The target is an NADPH azoreductase from Armatimonadota.

Target sequence: MRSQVIAFAGSLRKGSYNRCLIENSKRLAPEGMEFEHVFLDDVPLYNTDVETEKFPEAVVRLKEQIRAADGVLMAVPEHNFSFSAVLKNVTEWLSRPPRENSVLENKPVILQSASTSWSGGLRAQLQLHQTLNYFPVRLMRFPEVCVGNCATKFDDTGILIDEPTVKRIQTQLESFQQFMRGEG

Starting design, a 90-residue helical minibinder: PSAEGLEAAEATTREFVAQIKEAYENGDDELLSNAWQSYDDKMFEYYLDNKILQKAYRYARGAAVRFVESGKSAENQEEALGVFKDPDLQ

The site on the target spans loops, helices and a little strand. It offers nonpolar side chains, including Trp118, Leu122, Phe142 and Pro143, among charged ones such as Arg123, Glu144, Lys153 and Arg168.

Nothing here is assayed: all structures and effects on binding are a model's predictions. Each candidate is a set of edits to the parent, the best binder so far. The starting design has no reliable pose on the target, so its residues have no contacts to report.

The first candidate changes Leu32 to Tyr, Ser33 to Tyr and Asp41 to Ser, all in helix 2. Computed scoring against the target places it below the parent. It gains two bulky rings and loses a negative charge, but its placement is too uncertain for contacts to explain the result.

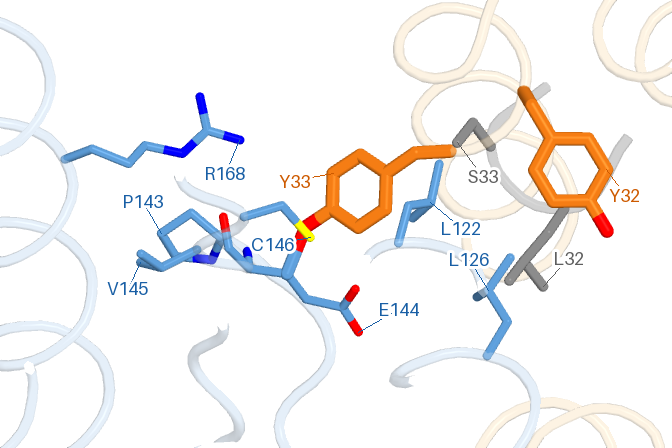
Ser33 to Tyr and Leu32 to Tyr (old side chains gray, new orange), with the parent laid onto the new pose and target residues including Leu122, Pro143 and Glu144 in blue. The close-ups each come from a single predicted structure, whose polar contacts are dashed; only those that persist from model to model count as bonds in the text.

The next candidate makes helix 2 more positive through Ser33 to Lys, Gln37 to Arg and Asp41 to Gly. With these edits present, the binder's hold is predicted to loosen. No dependable pose emerges, though added positive charge may suit this arginine-bearing site poorly.

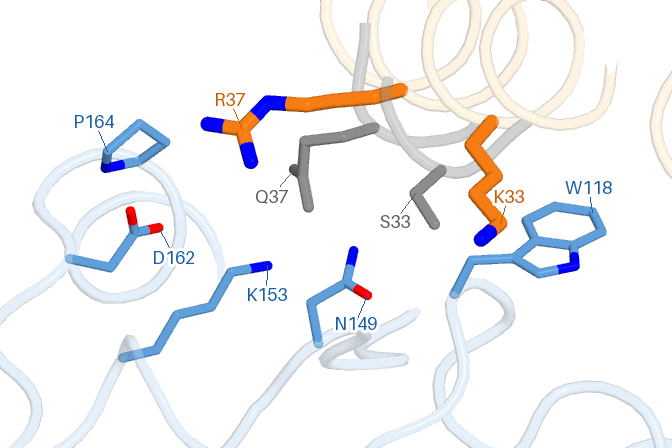
Ser33 to Lys and Gln37 to Arg, with target Trp118, Asn149 and Lys153.

Under evaluation next are Phe44 to Trp in helix 2, and Gln54 to Tyr and Arg61 to Gln in helix 3. The result is a looser predicted binder than the parent. The extra aromatic surface brings no defined interface.

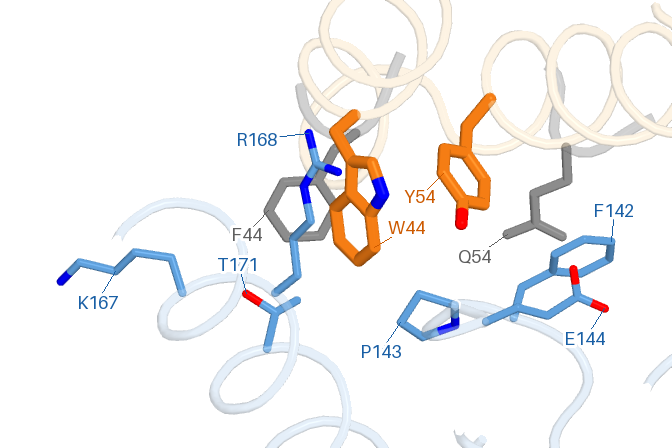
Phe44 to Trp and Gln54 to Tyr, with target Phe142, Pro143 and Arg168.

Given Trp36 to Phe in helix 2, Leu48 to Ile in a loop and Glu69 to Tyr in helix 3, modelled binding drops. A ring shrinks, a branch moves and an acid disappears, but the pose is too doubtful to show which matters.

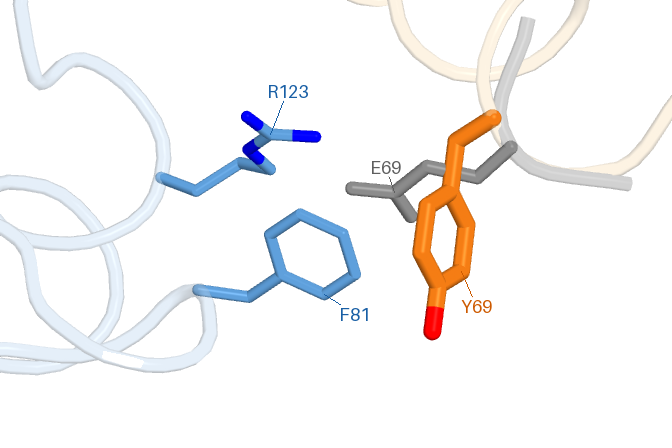
Glu69 to Tyr, with target Phe81 and Arg123.

The variant with Ser33 to Thr and Phe44 to Arg in helix 2, plus Glu69 to Asp in helix 3, is expected to bind less avidly than the parent. Trading a ring for a charge is the sharpest chemical change, though no trustworthy contacts tie the loss to it.

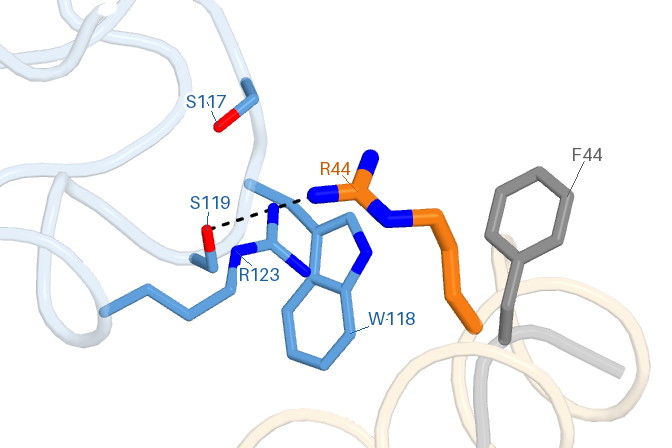
Phe44 to Arg, with the parent laid onto the new pose beside target Trp118, Ser119 and Arg123.

Another candidate combines Leu48 to Phe in the loop with Gly62 to Tyr and Glu69 to Leu in helix 3. The prediction places it below the parent. Its surface is more hydrophobic, yet it finds no clear seat on the target.

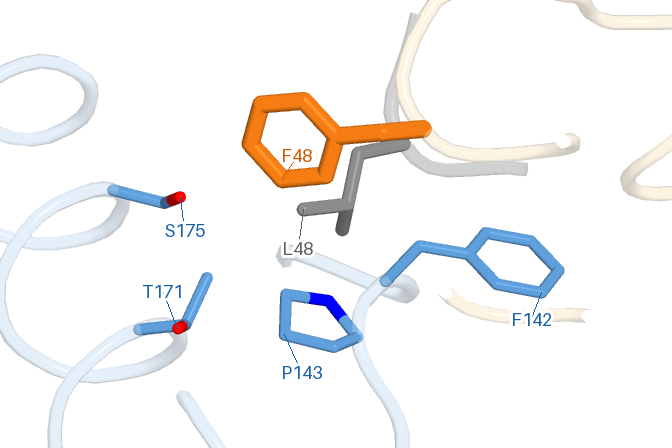
Leu48 to Phe, with target Phe142, Pro143 and Thr171.

Provided Phe44 to Leu, Arg61 to Glu and Gly62 to Arg are present, the binder's hold is expected to weaken. These edits remove a ring from helix 2 and rearrange charge on helix 3, and the pose stays unresolved.

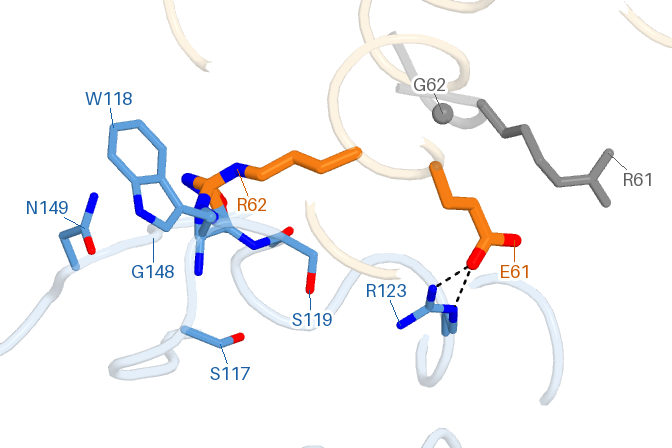
Arg61 to Glu and Gly62 to Arg, with the parent laid onto the new pose beside target Trp118, Arg123 and Asn149.

Next come Leu32 to Tyr, Trp36 to Tyr and Phe44 to Thr, and the resulting binder is modelled as looser than the parent. Each puts a hydroxyl at a hydrophobic position of helix 2, which might cost nonpolar packing, but there is no firm pose to confirm this.

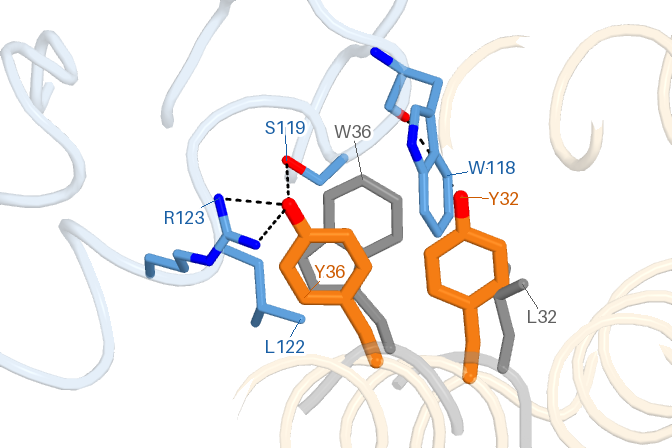
Trp36 to Tyr and Leu32 to Tyr, with the parent laid onto the new pose beside target Trp118, Leu122 and Arg123.

With Tyr47 to His in helix 2, and Gln54 to Gly and Val68 to Glu in helix 3, predicted binding falls. Contacts remain uncertain. Lost nonpolar surface and a helix-weakening glycine are both possible causes.

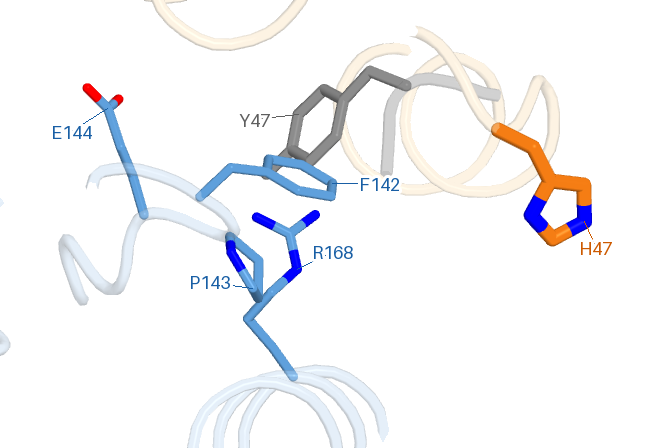
Tyr47 to His, with target Phe142, Pro143 and Glu144.

The candidate carrying Thr12 to Gln in helix 1, Trp36 to Phe in helix 2 and Val65 to Ile in helix 3 is predicted to bind less avidly than the parent. Two of the edits are conservative, and no convincing pose explains the decline.

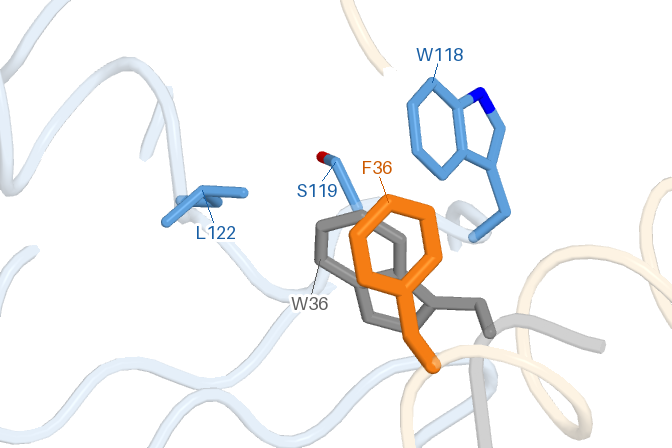
Trp36 to Phe, with target Trp118, Ser119 and Leu122.

Gln37 to Asp in helix 2 comes with Arg58 to Trp and Val65 to Glu in helix 3. Computed scoring puts this candidate beneath the parent. All three edits make the binder more negative, without settling where it sits.

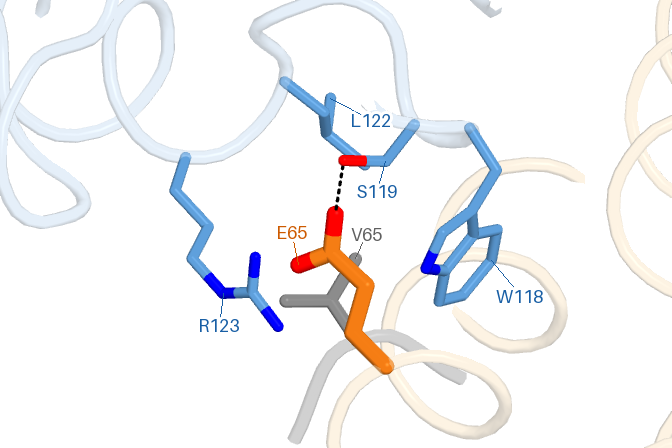
Val65 to Glu, with target Trp118, Leu122 and Arg123.

With Asp29 to Glu in helix 2, Val65 to Leu in helix 3 and Gln77 to Glu in helix 4, the binder's hold is predicted to tighten greatly. A defined pose appears, in which binder Leu65 rests against target Trp118, Leu122 and Arg123. Neither new glutamate keeps a lasting contact. Leucine reaches farther than valine and plausibly fills this largely nonpolar patch, although its effect is not isolated. This candidate becomes the parent, with all three edits carried forward.

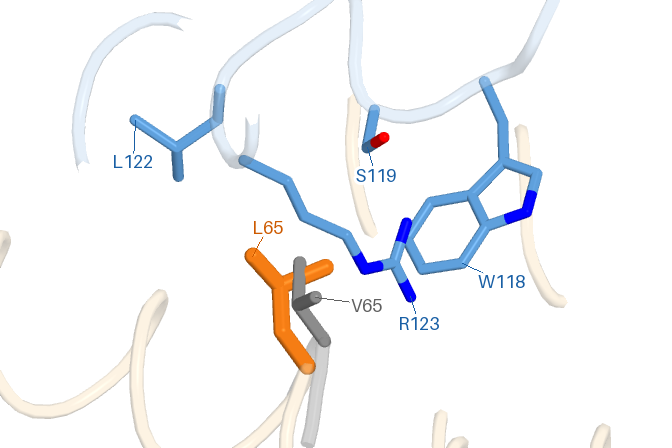
Val65 to Leu, with target Trp118, Leu122 and Arg123.

The next edits are Ser38 to Thr in helix 2, and Gly62 to Ala and Leu65 to Ile in helix 3. Of the old residues, only Leu65 steadily touches the target, at Trp118, Leu122 and Arg123. The result is a looser predicted binder than the parent. Ile65 keeps target Leu122 and Arg123 but loses Trp118, while the other two positions still make no regular contact. Isoleucine branches closer to the backbone, which may keep it from reaching the indole ring.

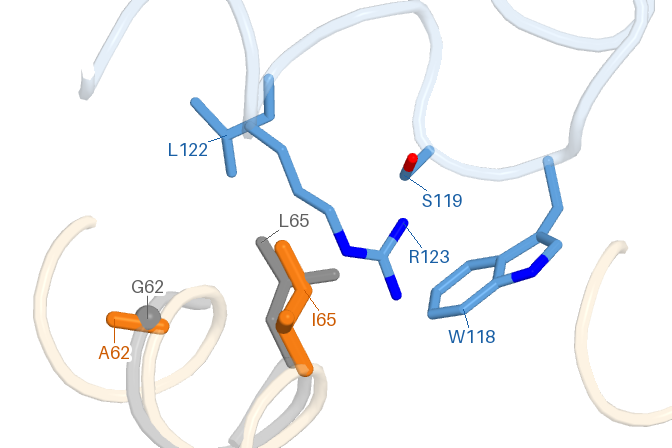
Leu65 to Ile and Gly62 to Ala, with target Trp118, Leu122 and Arg123.

Another candidate changes Leu32 to Phe, Asp40 to Ile and Glu69 to Leu. In the parent's helix 2, Leu32 lies against target Trp118, and Asp40 forms a salt bridge and a backbone hydrogen bond with target Arg168. In helix 3, Glu69 pairs with target Arg123. Given these edits, predicted binding drops steeply. The pose is no longer reliable, perhaps because nonpolar side chains cannot replace either salt bridge. The larger Phe32 may also crowd the target's tryptophan.

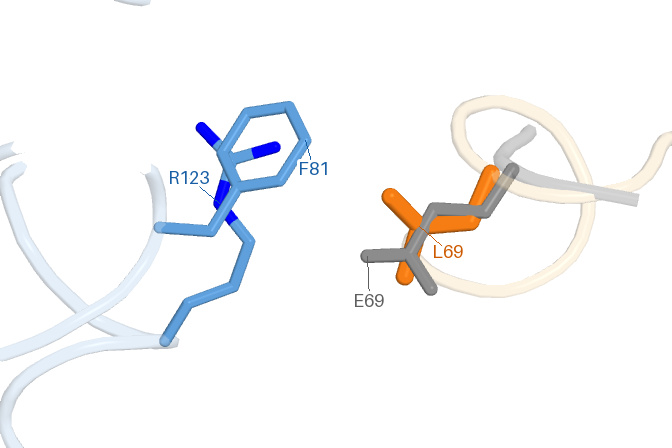
Glu69 to Leu, with target Phe81 and Arg123.

Gln37 to Glu in helix 2 is tried with Ser73 to Ala and Asn76 to Phe in helix 4. The parent's Gln37 hydrogen-bonds to target Lys153, while the other two have no persistent partner on the target. This variant is expected to bind far more avidly than the parent. Binder Glu37 forms a salt bridge with target Lys153 and a hydrogen bond with target Asn149, and both helix 4 positions stay out of steady contact. Placing a charge opposite the lysine at the same side-chain length is the likeliest reason, though indirect help from helix 4 is possible. All three edits pass into the new parent.

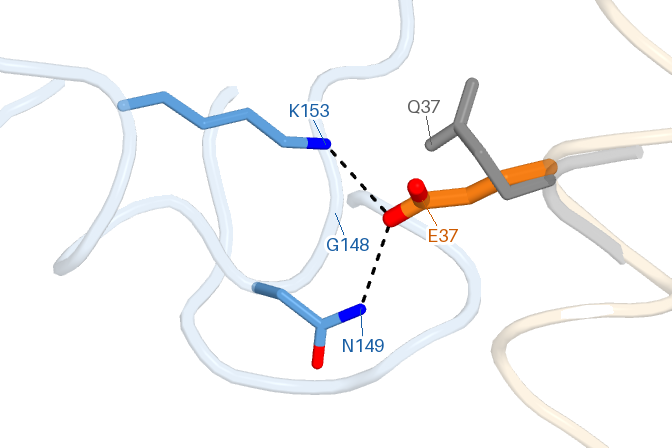
Gln37 to Glu, with target Gly148, Asn149 and Lys153.

Leu32 to Phe, Gln54 to Arg and Leu65 to Gly alter three packing residues. Leu32 meets target Trp118, Gln54 meets target Phe142, and Leu65 covers target Trp118, Leu122 and Arg123. The prediction places this candidate far below the parent. Its pose becomes uncertain. Glycine removes the leucine's packing surface and may destabilize helix 3, but the other edits could share the blame.

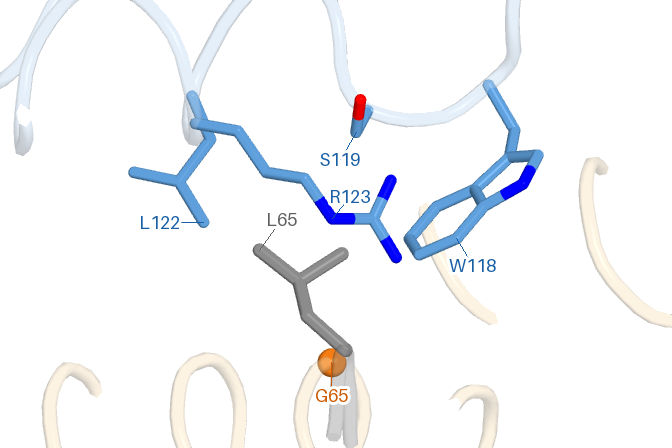
Leu65 to Gly, with target Trp118, Leu122 and Arg123.

Asp40 to Ala, Leu48 to Val and Leu65 to Lys are tried together. In the parent, Asp40 pairs with target Arg168, Leu48 leans on target Pro143 and Thr171, and Leu65 occupies the patch by target Trp118. With these edits present, the hold is predicted to loosen sharply. No clear pose survives. A lost salt bridge, a shorter loop side chain and a positive charge near target Arg123 may each contribute.

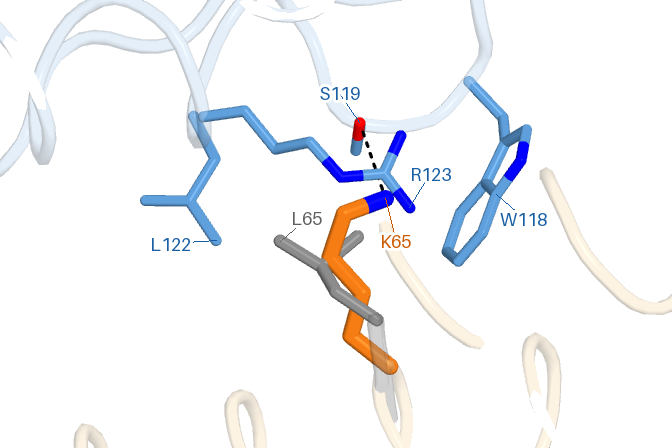
Leu65 to Lys, with target Trp118, Leu122 and Arg123.

The best design overall carries Asp29 to Glu, Gln37 to Glu, Val65 to Leu, Ser73 to Ala, Asn76 to Phe and Gln77 to Glu. It is predicted to bind far better than the start, through a confidently modelled interface.

Final sequence: PSAEGLEAAEATTREFVAQIKEAYENGDEELLSNAWESYDDKMFEYYLDNKILQKAYRYARGAALRFVESGKAAEFEEEALGVFKDPDLQ

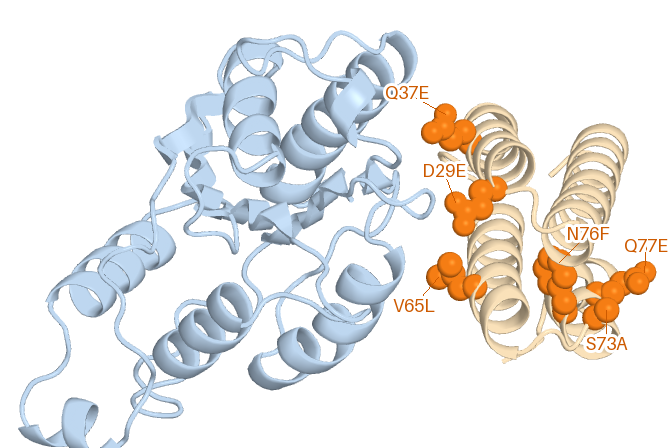
The final complex, with the target pale blue, the binder pale orange and side chains that differ from the start as orange spheres.

The predictions favor a binder whose helices 2 and 3 cover two nonpolar patches. The binder's Leu32, Trp36, Leu65 and Val68 gather around target Trp118, and leucine is the best-supported choice at position 65. The binder's Phe44, Tyr47, Leu48, Gln54 and Tyr57, mostly aromatic or aliphatic, cover the patch at target Phe142 and Pro143.

Around these patches, the predictions favor complementary charges. Binder Glu37 faces target Lys153, binder Asp40 and Asp41 face target Arg168, binder Glu69 faces target Arg123, and binder Arg61 faces target Glu144. The binder's Ser33 and Glu37 add hydrogen bonds to target Asn149. Because the edits come in groups, rules for single positions remain inferences. The computed results nonetheless argue against replacing the interface acids with nonpolar residues, and against glycine, a charge or a beta-branched side chain at binder position 65.